The target was a DUF4307 domain-containing protein from Actinomycetota.

Target sequence, possibly a single domain: MSDEFSYNQRYGIRRRRGWVAPAIFFAITGTTWLVWTGLHHSNPPIRYSLISYSITSEQEISLRYSVVRQDKDASIICVLIARDFDKNVVGQINDEIGPGLASFERTTAVKSRGPAVNADVISCRLK

Starting nanobody, numbered sequentially like the target: QVQLQESGGGLVQAGGSLRLSCAASGNFYRDNPMGWYRQAPGKEREFVAAINFRGKTDYADSVKGRFTISRDNAKNTVYLQMNSLKPEDTAVYYCASQSPYYWGQGTQVTVSS

Predicted complex (target, then binder):
Amino acid sequence: MSDEFSYNQRYGIRRRRGWVAPAIFFAITGTTWLVWTGLHHSNPPIRYSLISYSITSEQEISLRYSVVRQDKDASIICVLIARDFDKNVVGQINDEIGPGLASFERTTAVKSRGPAVNADVISCRLK
Amino acid sequence: QVQLQESGGGLVQAGGSLRLSCAASGNFYRDNPMGWYRQAPGKEREFVAAINFRGKTDYADSVKGRFTISRDNAKNTVYLQMNSLKPEDTAVYYCASQSPYYWGQGTQVTVSS
């Protein structure tokens, strides 16, 4: 019983045809599960990305970023930071975005306590 | 720093039309999506329509097919054309950039039956 494949190779391959249907079934179910798992983990409720920044003064940096949200009717909060040359955070704001477009680009200013050379959007979450 | 000025509100009979205007400061207008929101007495402010820099639009379901948002980049102005007005459209209409912090003064729209 433990070695039925070896025996079937001697007398022809009837059981090999029987294995094709379950092999296709497991391939389809396994692929479906992988696609489902990948889609679930790759579709967060809010996606965001830095586009650019521009230093406007010694105490302000302007930041432009993009947002794509699944629920355009829910308010979100994006945390924006400004960093100095030594990578210290010298400014931080919570940019609140109300209902509107599901996909958009947005520019806002981040005040800083010293000269900023870099800005970034570090998180966006539902309010 | 940011100036938003709504105009064009008034009294109109049901089934009528009205066009609202929102003038915005230059870089604010070009840098951000613009939208219209409304608040009836005793109700929460609700989204009406939005338009981004590239002209993509979206509308609340209650106004879809009746209202049209547009923009004139030469005048830094966003318009809301409201057609087939209903008494339930009566509200103060605000121009905003999807932010709770930058609102105009609002313009009253009243639709009589």

Every structure and binding outcome described here is a computed prediction, with no experimental measurement behind it.

## Asp31 to Ser

Mutating the binder's Asp31 to Ser, in CDR1, weakened predicted binding. Aspartate had rested against target Thr107, with its backbone hydrogen-bonded to target Arg64. The variant could not be placed reliably on the target. Serine retains the backbone atoms, so the side chain probably mattered, perhaps through its negative charge near the arginine.

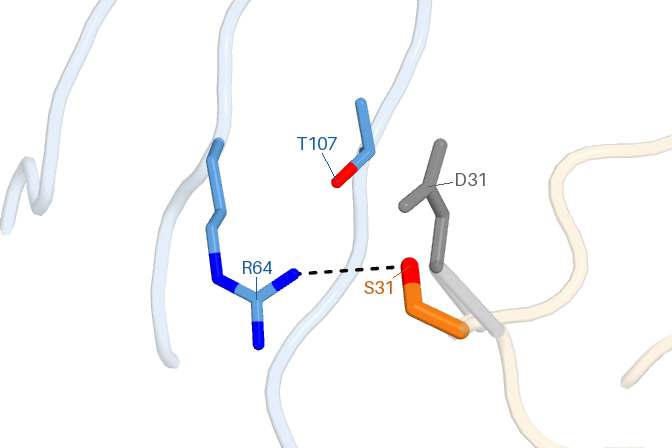
Asp31 to Ser near Arg64 and Thr107, with the old side chain gray, the new one orange and target residues blue. Each close-up shows one of several predicted models, with close polar atoms joined by dashes; only those that persist from model to model count as bonds in the text.

## Asn32 to Asp

Computed binding fell sharply when CDR1 Asn32 became Asp. The asparagine had hydrogen-bonded to the backbone of target Thr107, whereas the variant had no dependable binding mode. Aspartate has nearly the same shape but cannot donate a side-chain hydrogen bond, a likely source of the loss.

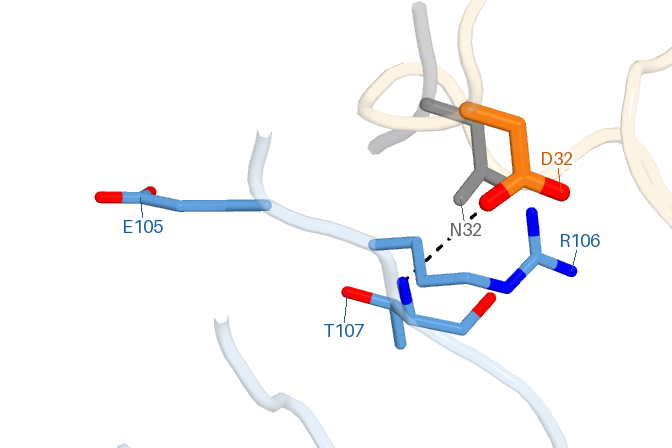
Asn32 to Asp beside target Glu105, Arg106 and Thr107.

## Asn52 to Leu

Changing Asn52 to Leu in CDR2 gave a poorer predicted binder. Asparagine had lain against target Leu101, and with leucine the position of the nanobody became uncertain. Pairing leucines might seem attractive, but the amide's shape or polarity may have suited this site better.

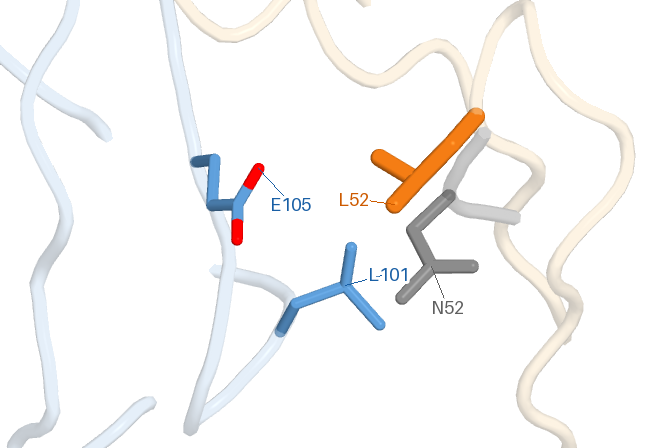
Asn52 to Leu near target Leu101 and Glu105.

## Pro33 to Val

The CDR1 mutation Pro33 to Val was expected to hurt considerably. Proline had sat against the ring of target Phe104, and no convincing complex emerged without it. Valine is also nonpolar, which suggested that proline's particular shape or its restraint of the loop was important.

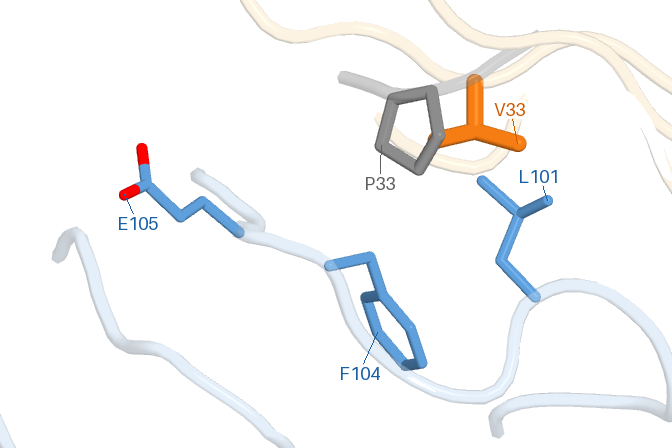
Pro33 to Val with target Leu101, Phe104 and Glu105.

## Asp31 to Tyr

With Asp31 changed to Tyr in CDR1, computed binding went down. The model no longer settled on an arrangement, so the earlier contacts with target Arg64 and Thr107 could not be followed. Both a small and a large neutral residue had now fallen short, consistent with a preference for the acid.

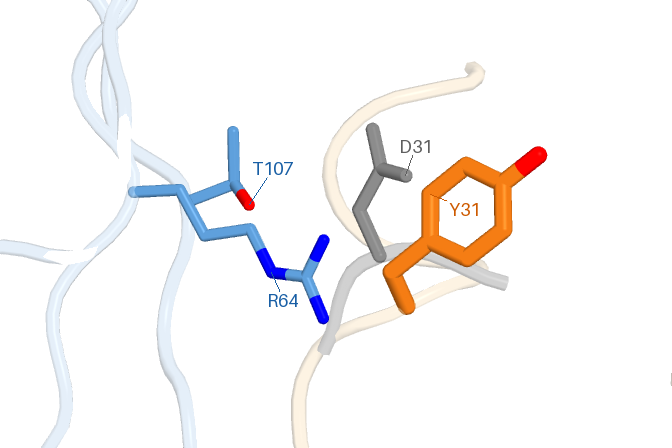
Asp31 to Tyr near target Arg64 and Thr107.

## Lys56 to Arg

Replacing CDR2 Lys56 with Arg left predicted binding about the same. Both side chains only grazed target Leu101 and Ser103. Exchanging positive residues at the margin of the interface apparently offered little, and the baseline, the best design so far, remained the starting sequence.

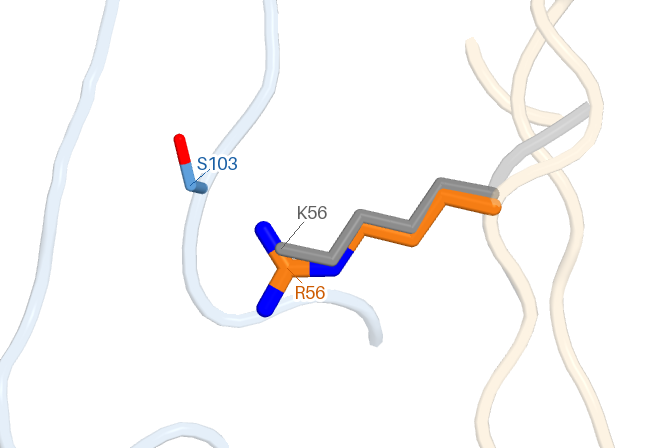
Lys56 to Arg near target Ser103.

## Ala50 to Ser

Ala50 to Ser, in CDR2, produced a much poorer predicted binder. The alanine methyl group had met target Leu101, but the serine variant lacked a well-defined placement. Burying a hydroxyl against a hydrocarbon costs it contact with water, which may explain the large effect of so small a change.

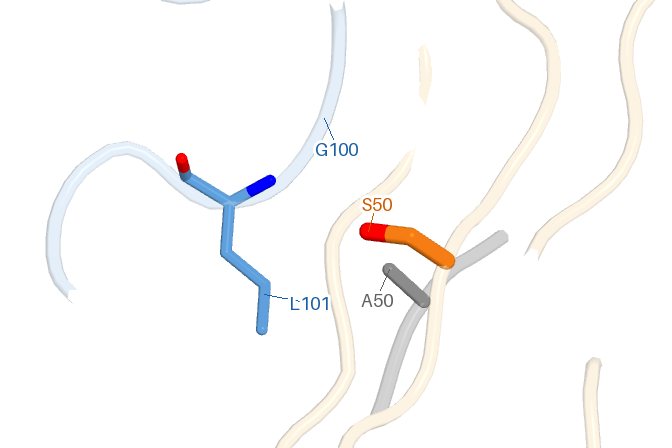
Ala50 to Ser beside target Gly100 and Leu101.

## Ala50 to Tyr

Predicted binding was also far weaker when Ala50 became Tyr. No trustworthy complex replaced the one in which alanine touched target Leu101. A broad, rigid ring with a polar tip was probably difficult to accommodate against this target loop.

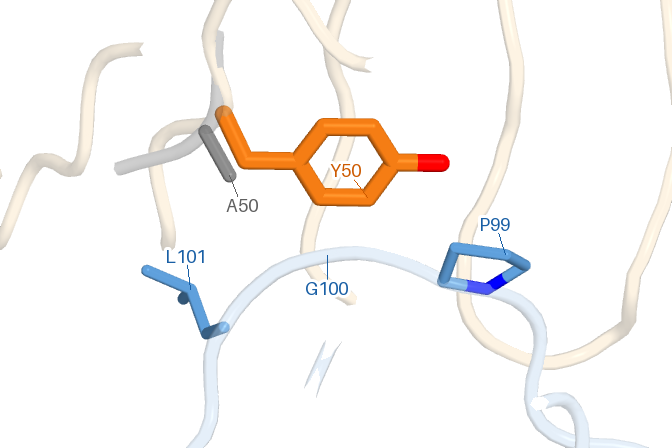
Ala50 to Tyr beside target Pro99, Gly100 and Leu101.

## Ser97 to Asp

In CDR3, Ser97 to Asp was expected to help, and the variant became the baseline. The backbone at this position hydrogen-bonded to target Arg106 before and after. The gains lay elsewhere: binder Tyr29 and Asn32 settled against target Thr107, and binder Tyr101 against target Glu96. No salt bridge appeared, so the benefit may have come from a subtle adjustment of the loops.

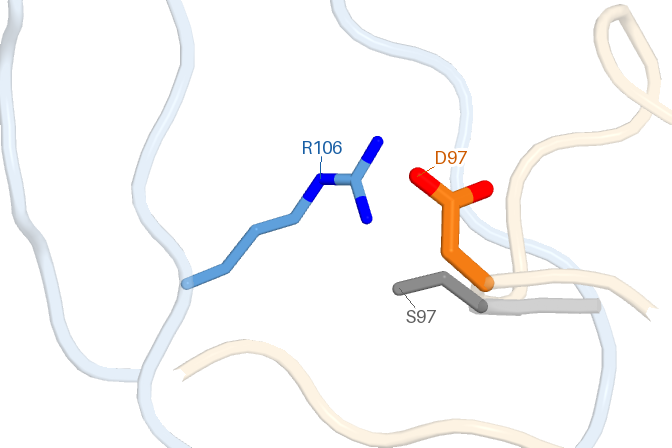
Ser97 to Asp beside target Arg106.

## Tyr29 to Asp

Computed binding dropped steeply when CDR1 Tyr29 was mutated to Asp. The ring had covered target Thr107 and Thr108, while aspartate only skimmed Thr107. The backbone hydrogen bond from binder Asp31 to target Arg64 also disappeared. A short, charged side chain seemed ill suited to this strand surface and may have unsettled its neighbors.

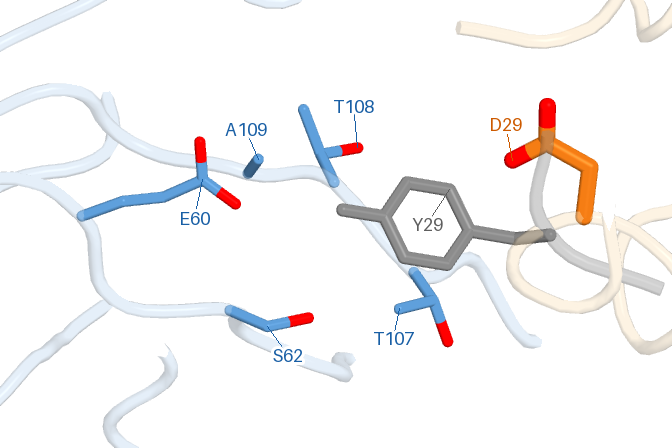
Tyr29 to Asp near target Glu60, Ser62, Thr107, Thr108 and Ala109.

## Ser99 to Gly

The variant carrying Ser99 to Gly in CDR3 was a poorer predicted binder. Neither residue made more than glancing contact with target Glu96 and Arg106, but binder Asn32 lost its packing against target Thr107. Glycine's extra flexibility may have disturbed the interface indirectly.

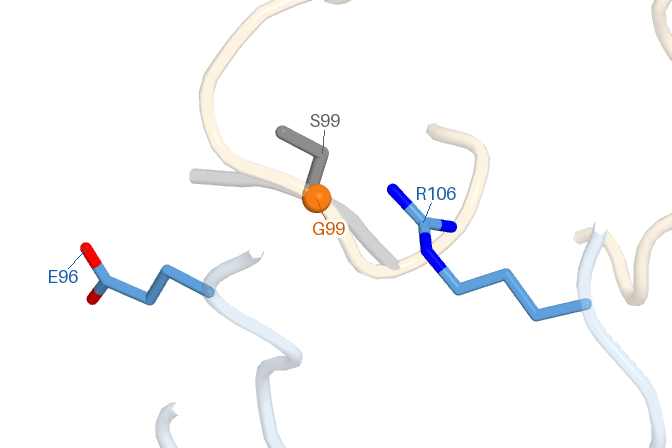
Ser99 to Gly near target Glu96 and Arg106.

## Asp97 to Asn

Predicted binding weakened when CDR3 Asp97 became Asn. The backbone bond to target Arg106 survived, and binder Gln98 gained contact with target Gly100. However, binder Tyr29 drew away from target Thr107, and binder Asn32 lost packing against both Arg106 and Thr107. These CDR1 losses probably outweighed the gain.

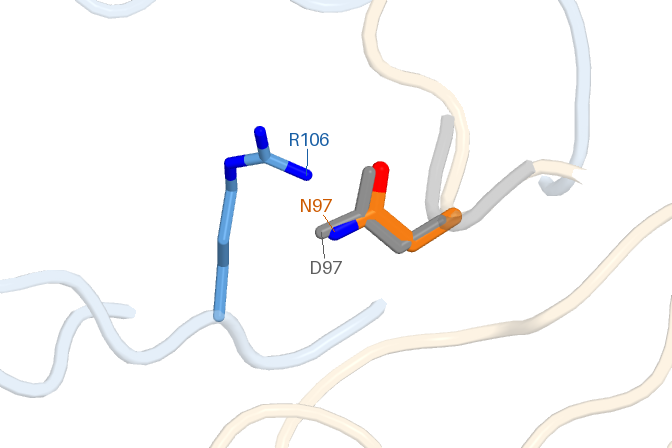
Asp97 to Asn beside target Arg106.

## Thr57 to His

Computed binding went up with Thr57 to His in CDR2, and this mutation joined Asp97 in the baseline. Histidine, like threonine, merely brushed target Leu101. In CDR1, binder Phe28 came to lie against target Ser62, Thr107 and Thr108, while binder Tyr29 and Asn32 gave up their packing on Thr107. The local contacts did not explain this distant rearrangement or the improvement.

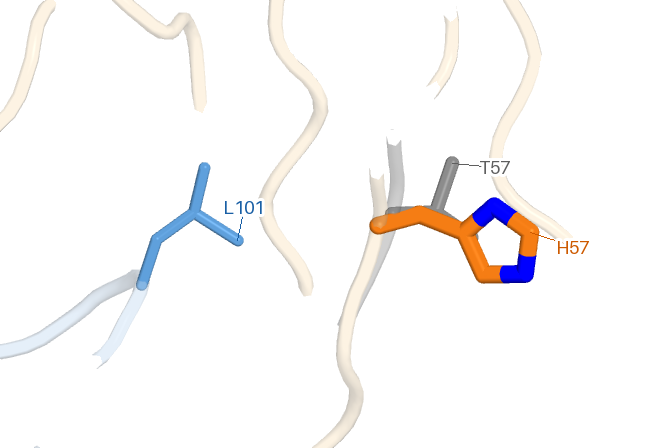
Thr57 to His near target Leu101.

## Asp97 to Gln

Mutating CDR3 Asp97 to Gln gave a better predicted binder, so Gln97 and His57 were carried forward. The backbone bond to target Arg106 again persisted. Binder Tyr29 returned to target Thr107 and Thr108 as binder Phe28 withdrew from that surface. Negative charge was evidently unnecessary at position 97. Since the shorter amide, asparagine, had fared worse than aspartate, glutamine's reach may have mattered.

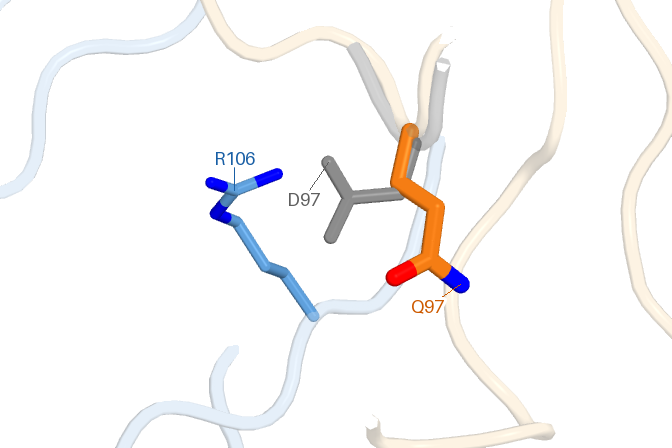
Asp97 to Gln beside target Arg106.

## Tyr29 to Val

Tyr29 to Val in CDR1 made little difference to computed binding and was not retained. Tyrosine had spanned target Ser62, Thr107 and Thr108, whereas valine made no lasting target contact. Binder Phe28 took over the same patch. The neighboring ring probably compensated, something not seen with aspartate at position 29 in an earlier baseline.

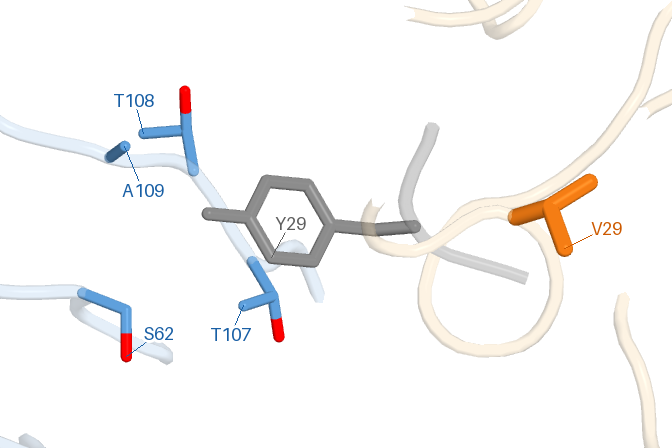
Tyr29 to Val near target Ser62, Thr107, Thr108 and Ala109.

## Ala50 to Met

Predicted binding was essentially unchanged by Ala50 to Met in CDR2, and the baseline kept alanine. Alanine had touched target Gly100 and Leu101, while methionine met only Leu101. Binder Gln98 gained contact with target Ile97, and binder Lys64 no longer sat near the similarly charged target Lys72. Although serine and tyrosine had been tested in the starting background, the comparison suggested that this site accepted extra bulk if it was flexible and nonpolar.

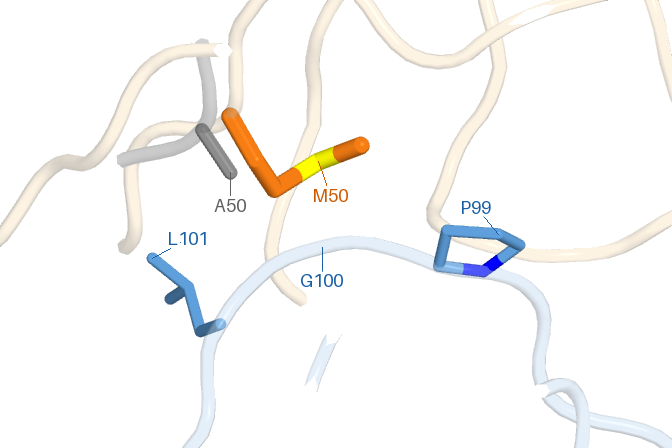
Ala50 to Met beside target Pro99, Gly100 and Leu101.

## Asp31 to Trp

Asp31 to Trp, in CDR1, was expected to hurt. In this baseline, aspartate only lightly approached target Arg64 and Glu105, and tryptophan kept just the faint contact with Glu105. These sparse contacts explained little, although all the replacements at this position had removed a negative charge near the arginine.

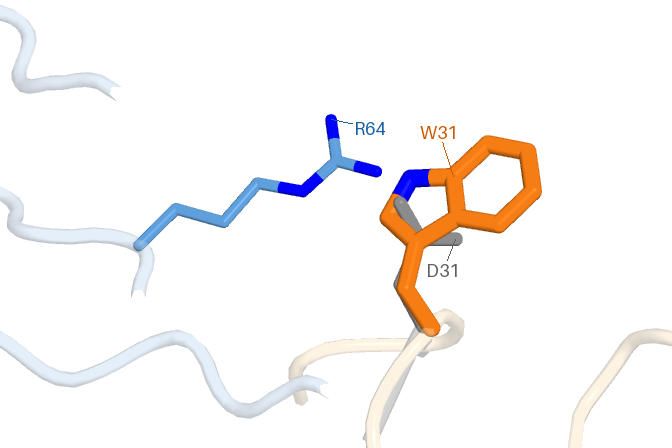
Asp31 to Trp near target Arg64.

## Tyr59 to Asn

Exchanging CDR2 Tyr59 for Asn neither raised nor lowered computed binding appreciably, and the baseline stood. Both residues hydrogen-bonded to target Lys72 through their backbone, which probably made the side chain's identity unimportant.

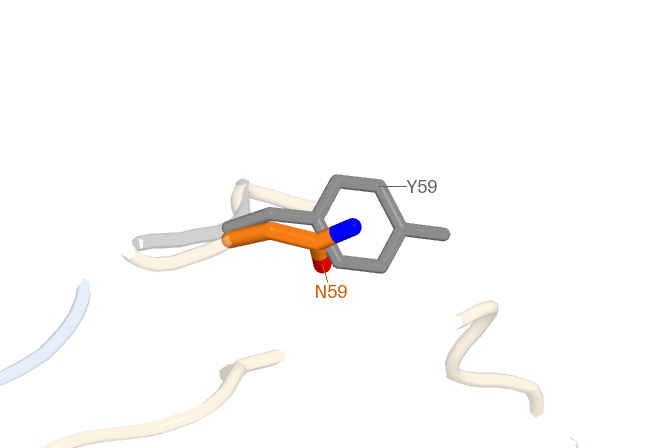
Tyr59 to Asn, with no target residue near enough to be drawn.

## Asn32 to Ser

Predicted binding became much weaker when CDR1 Asn32 was changed to Ser. Asparagine had leaned against target Arg106 and hydrogen-bonded to the backbone of target Thr107, but the variant's placement was unresolved. Serine can donate a hydrogen bond, yet is shorter. Together with the aspartate result, this suggested a need for both the amide's chemistry and its length.

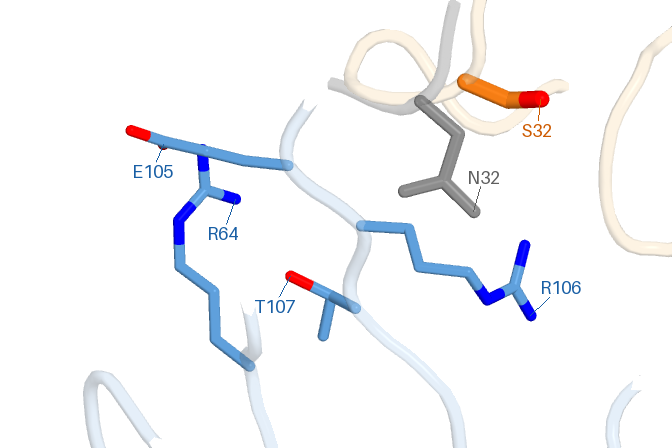
Asn32 to Ser near target Arg64, Glu105, Arg106 and Thr107.

## The final design

The best design overall carried Thr57 to His and Ser97 to Gln, the latter reached by way of aspartate. It was a far better predicted binder than the starting nanobody, and its interface was modelled with confidence.

Final sequence: QVQLQESGGGLVQAGGSLRLSCAASGNFYRDNPMGWYRQAPGKEREFVAAINFRGKHDYADSVKGRFTISRDNAKNTVYLQMNSLKPEDTAVYYCAQQSPYYWGQGTQVTVSS

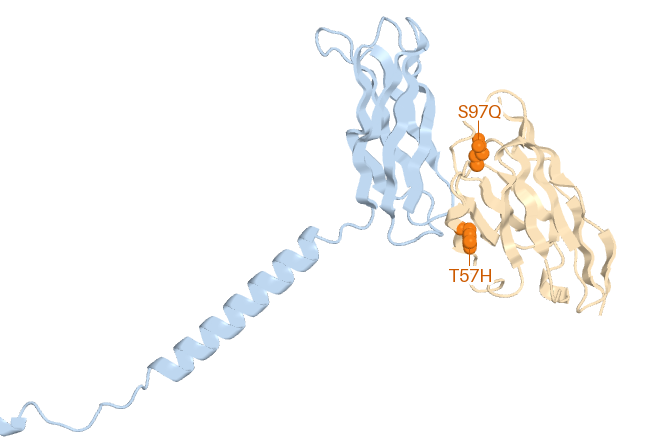
The final complex, with the target pale blue, the binder pale orange and the side chains that differ from the start shown as orange spheres.

## What the target wanted from a binder

Along the target strand from Phe104 to Thr108, the predictions favored a precisely fitted CDR1. Binder Pro33 met target Leu101 and Phe104, and the amide of binder Asn32 reached the Thr107 backbone. Aspartate was preferred at binder position 31. An aromatic ring, supplied by binder Tyr29 or Phe28, covered target Ser62, Thr107 and Thr108.

At the target loop from Gly98 to Leu101, the predictions favored a nonpolar residue at binder position 50, either alanine or methionine, and asparagine over leucine at position 52. Binder Tyr37 and Gln98 hydrogen-bonded to this loop's backbone, and binder Phe47 lay against it. Binder Asp58 formed a salt bridge with target Lys72, while binder Pro100 and Tyr101 engaged target Glu96. These five positions besides Gln98 were, like it, never mutated, so their roles rested on modelled contacts alone.

Glutamine at binder position 97 and histidine at 57 were favored, apparently through indirect effects, while positions 56 and 59 tolerated the substitutions tried. The predictions argued most strongly against replacing binder Asn32 or Pro33, introducing aspartate at 29, or putting serine or tyrosine at 50. Glycine at 99, asparagine at 97 and neutral residues at 31 were also disfavored.